Engineer: The starting design is an 88-residue minibinder against an AIG2-like gamma-glutamylcyclotransferase from Eubacteriales. How does it sit?

Target: MFYKKMKKRTTHLPLLYFAYGSNLHKEQMQIRCPDSVPLCRATVYDYILTFRGNRRGVGVADIIPTNKSQVEGALYRVSLRDLRNLDRYEGYPTLYRRYPIEVETEDGIKEAFVYRMNEEFTFAPPYEKYFHTISEGYDHWGINEEDLLTARQKVTNLILGKKAN

Starting design: MSKLEDKPATSAEWKALFAAVDILNPDDDDSEEEKMKKVAAALLEAIKEQLAAGASKKDARRLLDLHKEELDFDPEDLEALEKAIEEN

The predicted pose of the binder on its target:
Amino acid sequence: MFYKKMKKRTTHLPLLYFAYGSNLHKEQMQIRCPDSVPLCRATVYDYILTFRGNRRGVGVADIIPTNKSQVEGALYRVSLRDLRNLDRYEGYPTLYRRYPIEVETEDGIKEAFVYRMNEEFTFAPPYEKYFHTISEGYDHWGINEEDLLTARQKVTNLILGKKAN
Amino acid sequence: MSKLEDKPATSAEWKALFAAVDILNPDDDDSEEEKMKKVAAALLEAIKEQLAAGASKKDARRLLDLHKEELDFDPEDLEALEKAIEEN
């Protein structure tokens, strides 16, 4: 058996995962990634939060490069087992792909990794239950919801054609 | 406590760990043994690249140790990995 007994959890690899979507919800994250440890809030710069349609056209959270914008989220320490679980949940590599990313924390700049949707998926609003899970995650971390609400509204307006004026 | 404590993985270390997980994903008919040989080969290349870029032997050792925490390499592959660190 090569799997370490996880009785201490403090022996995890130094793998830092930046979450900005439904994995901000700490209970969900613990189920998906049993070895994970919630660490702290974090901010990525020059990205903006949005929603893109998955294979069924239902909006899921994404971040896209955008100058002078930012995304608030949180860091988790994860194991290699957790990384494999995340890949399966995120539909890697066809729905999301993973990237190294710099994040700002209260303790300075850290190197982490993040999932971003492949660019061929178009913008789409999320279902209410999925959005509510992200909103609850924001509360768990004390993150202001204004950017989350703006991201959903912007995608909703785009789909309805309101930006055509 | 492990020598890995307190220090987050670097971009180079992330690249290597990502490559390992990509090889281990079940998408082919490759056996576990074949996948582990490929992981060892990819890690060997990552170690050589890191050292060629000026990383210390301590940095290369850390890269190997990160993989050993989660993966059980064959003894001959471990020997090759160790040799690459010691001889560069």

Analyst: All structures and outcomes here are computed, with binding predicted rather than measured. The binder's first helix lays Trp14, Leu17, Phe18 and Val21 on a hydrophobic patch formed by the target's Leu15, Leu80, Leu83 and Phe113. Further along, Asp22 pairs with target Arg98 and Asn25 hydrogen-bonds to target Arg84. The binder's N-terminal loop and third helix meet the target's loop around Pro14.

Engineer: What about tyrosine in place of the binder's Ser11, tryptophan in place of Phe18 and glycine in place of Asp72?

Analyst: Ser11 grazes target Glu111, Phe18 rests on target Leu83, Arg98 and Phe113, and Asp72 has no stable contact. The mutant is a poorer predicted binder, with no reliable placement on the target. Tryptophan may be too bulky there, but the mutations cannot be judged separately.

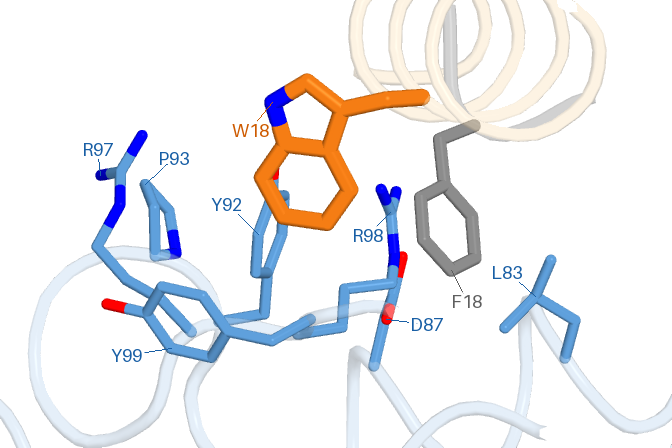
Tryptophan in place of Phe18, overlaid on the earlier pose near target Leu83 and Arg98, with the old side chain gray, the new orange and target residues blue. The close-ups each come from a single predicted structure, whose polar contacts are dashed; some don't hold up in repeat predictions, and the text doesn't count them.

Engineer: And leucine in place of Lys7?

Analyst: Lys7, in the binder's opening loop, only brushes target Pro14. Predicted affinity is about unchanged. Leucine brushes the same proline, so this position probably contributes little.

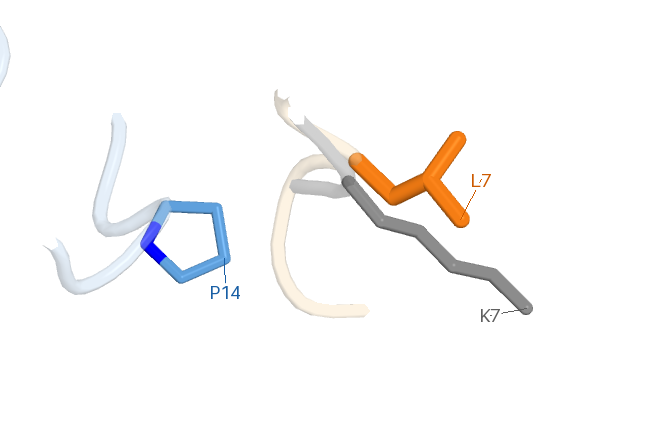
Leucine in place of Lys7, beside target Pro14.

Engineer: What does serine in place of Pro26 do?

Analyst: Pro26 sits in the loop after the first helix, with no lasting hold on the target. The mutant scores level with the starting design. The pose shifts, but serine finds no partner either, and proline stays.

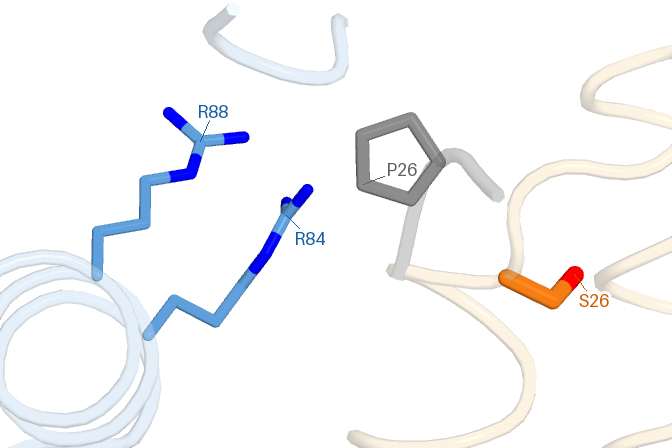
Serine in place of Pro26, with target Arg84 and Arg88.

Engineer: How about phenylalanine in place of Arg62?

Analyst: Arg62, on the third helix, lightly touches target Pro14. The mutation is expected to reduce affinity, and no dependable pose emerges. So faint an original contact does not explain the loss.

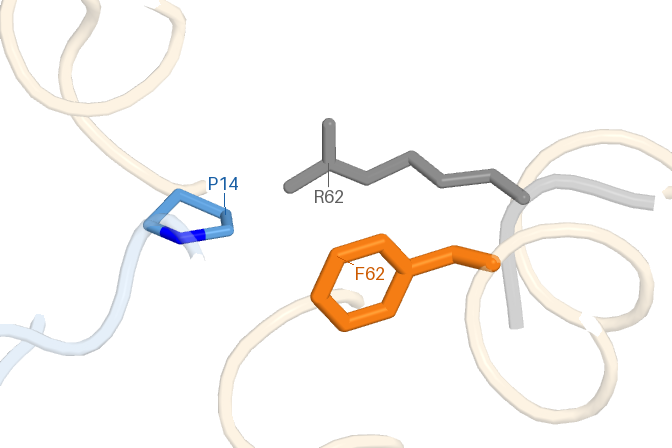
Phenylalanine in place of Arg62, overlaid on the earlier pose near target Pro14.

Engineer: And valine in place of Asp22?

Analyst: Asp22 forms a salt bridge with target Arg98 and hydrogen-bonds to target Tyr92, though it lies near the like-charged Asp87. This mutant scores below the starting design, and its placement is uncertain. Valine can supply neither polar interaction, which likely outweighs any relief from repulsion.

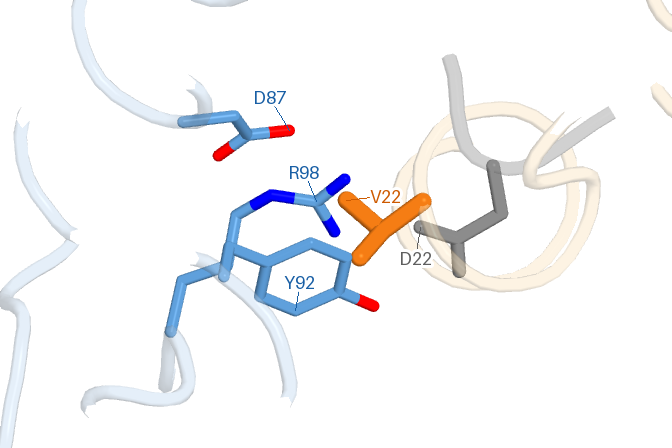
Valine in place of Asp22, overlaid on the earlier pose near target Asp87, Tyr92 and Arg98.

Engineer: Suppose we have lysine in place of Ser11, isoleucine in place of Met36 and isoleucine in place of Leu66?

Analyst: Ser11 skims target Glu111, Met36 on the second helix has no regular partner, and Leu66 lies against target Leu13 and Pro14. The mutant is a better predicted binder and becomes the working design. None of the new side chains holds a steady contact, but the pose shifts and binder Glu32 gains a salt bridge with target Arg84. That pairing may explain the gain, which no single mutation can claim.

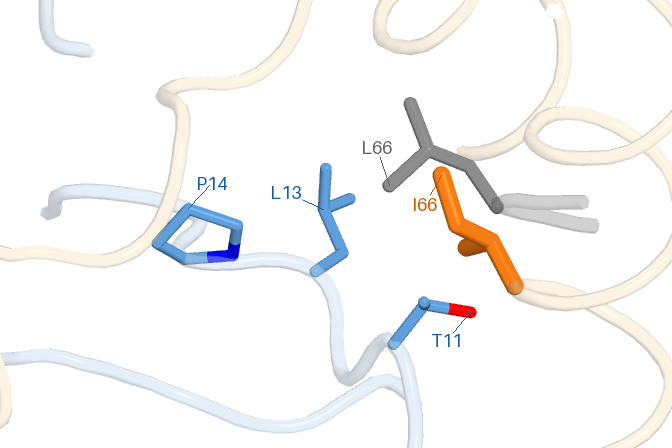
Isoleucine in place of Leu66, with target Thr11, Leu13 and Pro14.

Engineer: What about isoleucine in place of Leu4?

Analyst: Leu4, near the binder's N-terminus, makes no consistent contact. Predicted binding stays much the same. Isoleucine just reaches target Leu13 and Pro14, apparently too lightly to matter, so leucine remains.

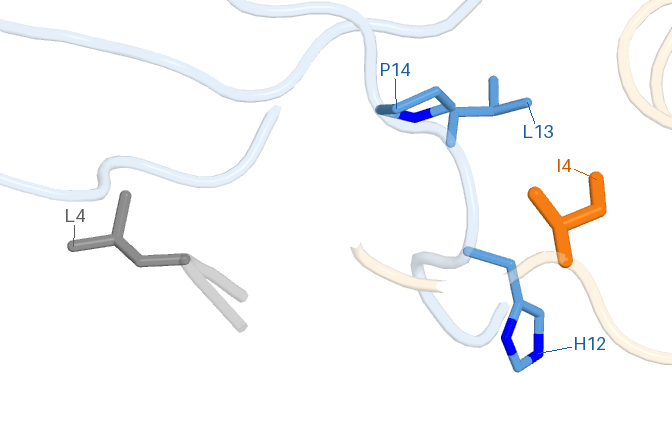
Isoleucine in place of Leu4, overlaid in the new pose near target His12, Leu13 and Pro14.

Engineer: And serine in place of Pro26, on this background?

Analyst: Pro26 again has no stable contact. This time the mutant scores above the working design and replaces it. Serine stays clear of the target, while binder Glu69 and Glu70 settle against target Leu13, and Glu70 against Ser79. A more flexible loop may let the third helix seat differently. The earlier neutral result suggests that the benefit depends on the surrounding sequence.

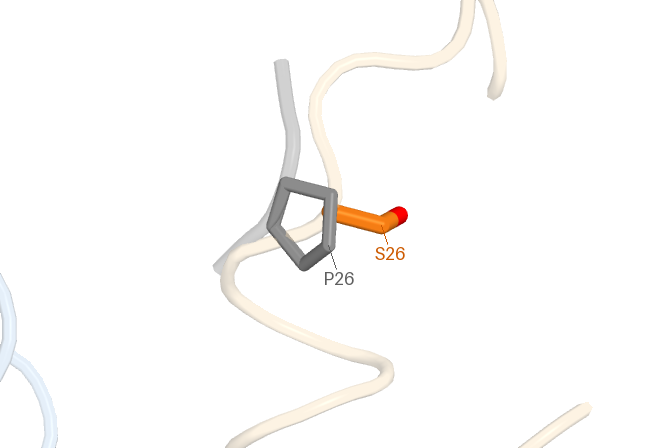
Serine in place of Pro26.

Engineer: How does isoleucine in place of Lys68 fare?

Analyst: Lys68 is on the third helix and does not engage the target. The mutation is expected to reduce affinity. Isoleucine makes no contact either, yet binder Glu5 loses a hydrogen bond and packing with target His12, and Glu69 leaves target Leu13. The effect seems indirect.

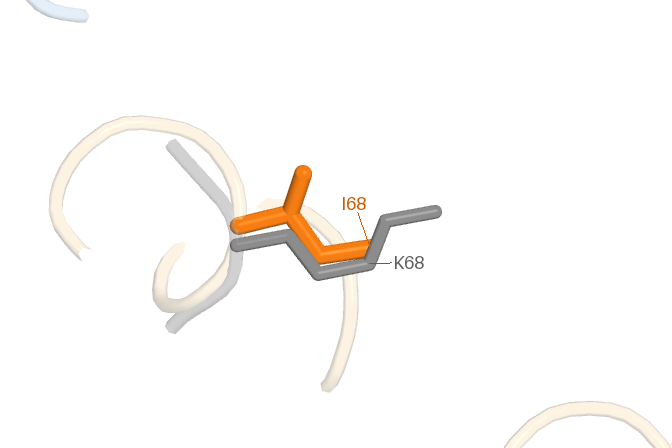
Isoleucine in place of Lys68.

Engineer: What about leucine in place of Glu5, glutamine in place of Val21 and leucine in place of Glu69?

Analyst: On the target, Glu5 hydrogen-bonds to His12 and touches Arg77, Val21 nestles against Leu80, Leu83 and Arg84, and Glu69 meets Leu13. The mutant is a far poorer predicted binder. Leu5 lies along the target's loop without those hydrogen bonds, and Leu69 still meets Leu13. Gln21 keeps valine's neighbors and bonds to Leu80's backbone, but binder Leu24 and Asn25 lose hydrogen bonds to target Arg84. Those losses and a polar amide among leucines could both contribute.

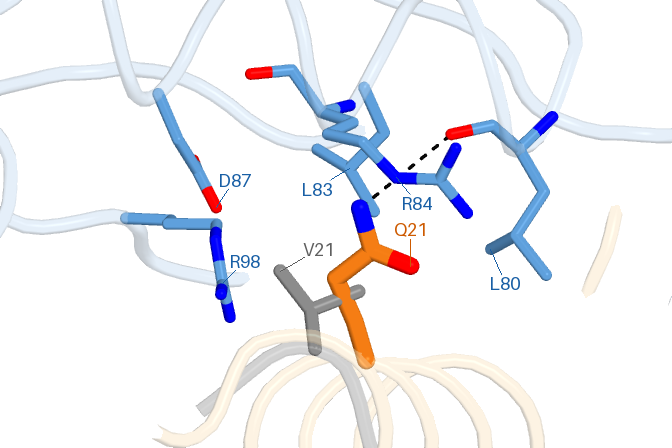
Glutamine in place of Val21, with target Leu80, Leu83 and Arg84.

Engineer: And threonine in place of Val21, alone?

Analyst: Against the same target residues, Leu80, Leu83 and Arg84, it scores far below the working design. Threonine keeps the latter two but loses Leu80. It is nearly valine's shape, with a hydroxyl replacing a methyl, so the likely cost is a polar group in a greasy spot. That would fit the glutamine mutant too.

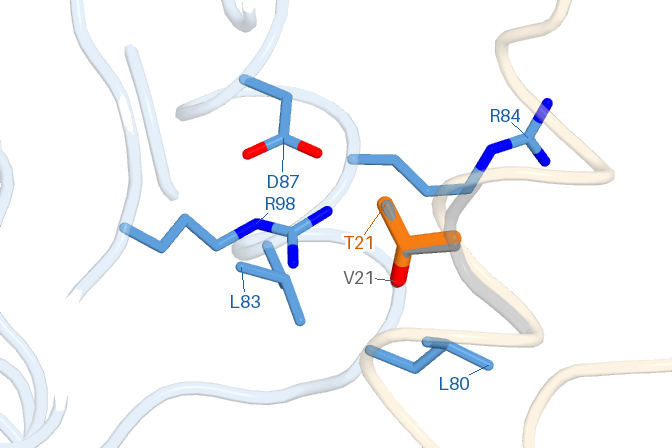
Threonine in place of Val21, with target Leu80, Leu83 and Arg84.

Engineer: What happens with arginine in place of Pro8?

Analyst: Pro8, in the opening loop, now only skims target Pro14. The mutation is expected to reduce affinity sharply. Arginine reaches the backbone of target Ile109, but binder Glu5 loses a hydrogen bond to target His12. Proline's rigidity may help hold this loop in register.

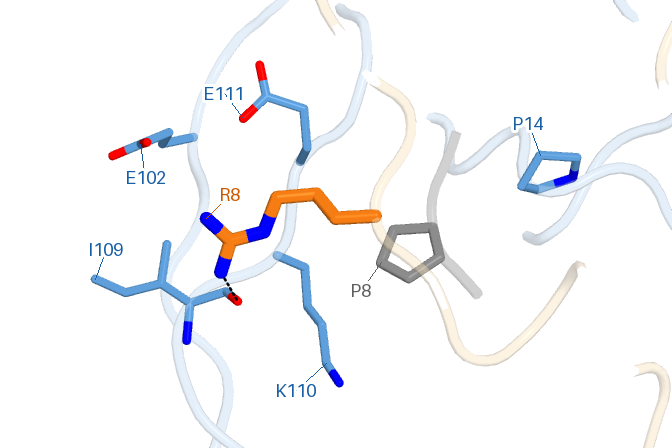
Arginine in place of Pro8, with target Pro14, Ile109 and Glu111.

Engineer: And valine in place of Leu17?

Analyst: Leu17, on the first helix, leans on target Leu15. This mutant is a far better predicted binder and becomes the working design. Valine touches both Leu15 and Leu80, while binder Trp14 gains target Leu83, Pro8 gains Leu16 and Arg62 gains Pro14. Some packing is lost, including binder Phe18 on Leu83 and Val21 on Leu80. The smaller side chain plausibly lets the helix settle more snugly overall.

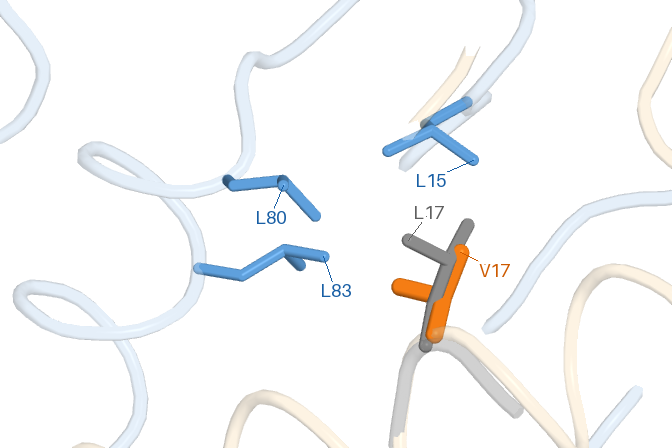
Valine in place of Leu17, with target Leu15, Leu80 and Leu83.

Engineer: How about threonine in place of Lys7, leucine in place of Phe18 and glutamine in place of Glu70?

Analyst: Lys7 grazes target Pro14, and Phe18 covers target Arg98 and Phe113. Glu70 hydrogen-bonds to target Ser79 and the backbone of Leu80 and Arg81, close to the like-charged Asp35. The mutant scores below the working design. Gln70 keeps those bonds and adds one to Asp35, but Thr7 has no steady contact and Leu18 misses Phe113. The pose shifts, breaking binder Ala9's backbone bond to target Pro14. Losing the aromatic ring is a plausible cause, though it is not isolated.

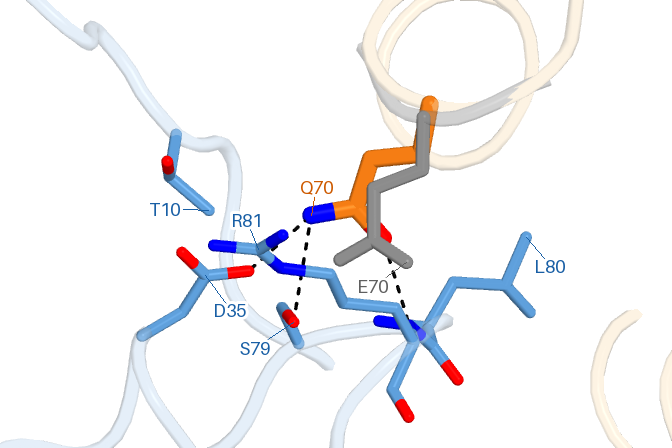
Glutamine in place of Glu70, overlaid in the new pose near target Asp35, Ser79, Leu80 and Arg81.

Engineer: What about proline in place of Asp22?

Analyst: Asp22 still pairs with target Arg98, near Asp87. The result is a much poorer predicted binder. Proline scarcely reaches Tyr92 and Arg98, and binder Trp14 and Val17 slip off target Leu83 and Leu80, respectively. As with valine, the missing charge probably matters, and proline may also distort the helix.

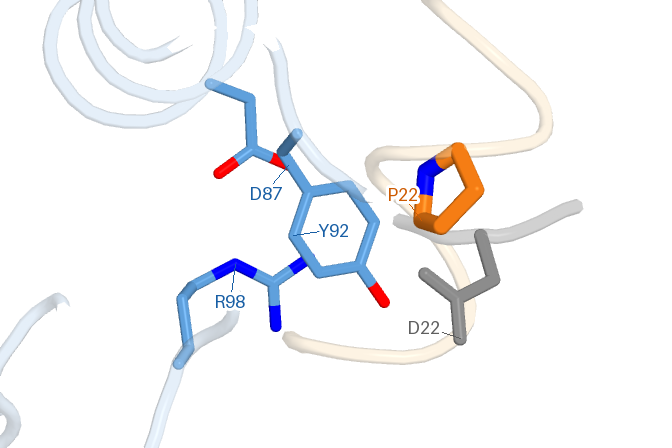
Proline in place of Asp22, with target Asp87, Tyr92 and Arg98.

Engineer: And methionine in place of Lys7?

Analyst: Lys7 has only its glancing contact with target Pro14. Predicted affinity holds about steady. Methionine, like leucine, merely brushes that proline, so lysine stays.

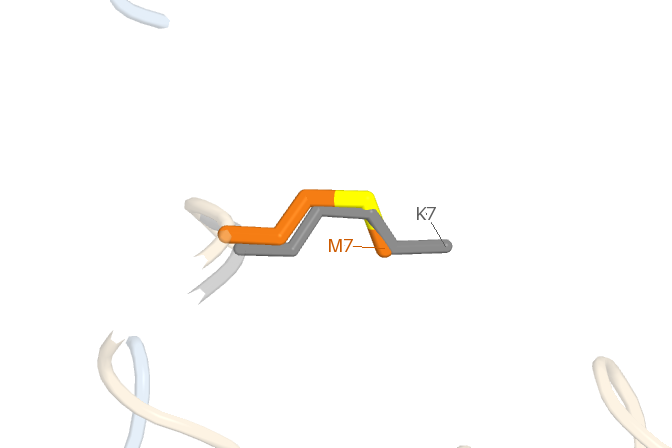
Methionine in place of Lys7.

Engineer: What about asparagine in place of Leu4, glutamine in place of Asp22 and methionine in place of Ile66?

Analyst: Leu4 and Ile66 both now rest on target Pro14, and Asp22 has its bridge to Arg98. Together the mutations are expected to reduce affinity greatly. Met66 reaches target Leu13 as well as Pro14, but Asn4 loses contact and Gln22 only grazes Tyr92. The missing salt bridge fits the other results at position 22, although the accompanying mutations may share the blame.

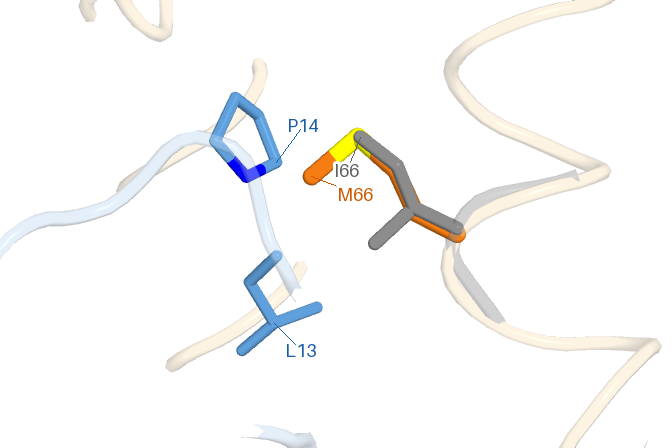
Methionine in place of Ile66, overlaid in the new pose near target Leu13 and Pro14.

Engineer: Which design comes out best?

Analyst: The one carrying Lys11, Val17, Ser26, Ile36 and Ile66. It is a far better predicted binder than the start, with a confidently modelled interface.

Its sequence: MSKLEDKPATKAEWKAVFAAVDILNSDDDDSEEEKIKKVAAALLEAIKEQLAAGASKKDARRLLDIHKEELDFDPEDLEALEKAIEEN

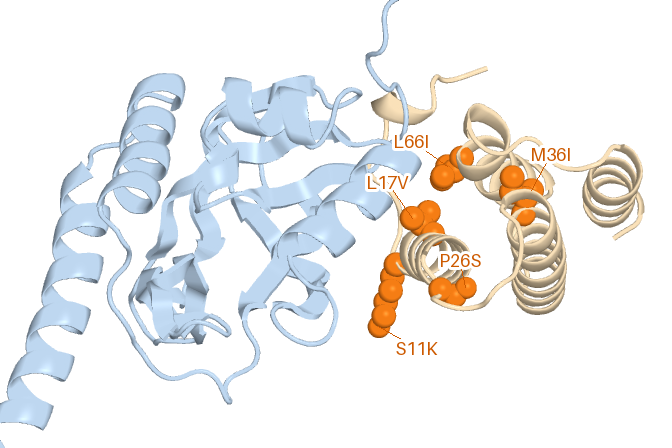
The whole final complex, with the target pale blue, the binder pale orange and side chains that differ from the start as orange spheres.

Engineer: So what does this target want from a binder?

Analyst: The predictions favor a closely fitted hydrophobic face on the first helix: Trp14, a compact valine at 17, nonpolar Val21 and probably phenylalanine at 18, covering the target's Leu15, Leu80, Leu83 and Phe113. Around it they favor acidic side chains facing target arginines, with Asp22 on Arg98, Glu32 on Arg84 and Glu5 on Arg77. Hydrogen bonds complete the rim, from binder Glu5 and Ala9 to the target's His12 and Pro14, Asn25 to Arg84, and Glu70 to Ser79.

Position 7 tolerates leucine or methionine, and serine at 26 helps in the right background. The predictions argue against polar side chains at 21, removing the charge at 22, arginine at 8, phenylalanine at 62 and isoleucine at 68.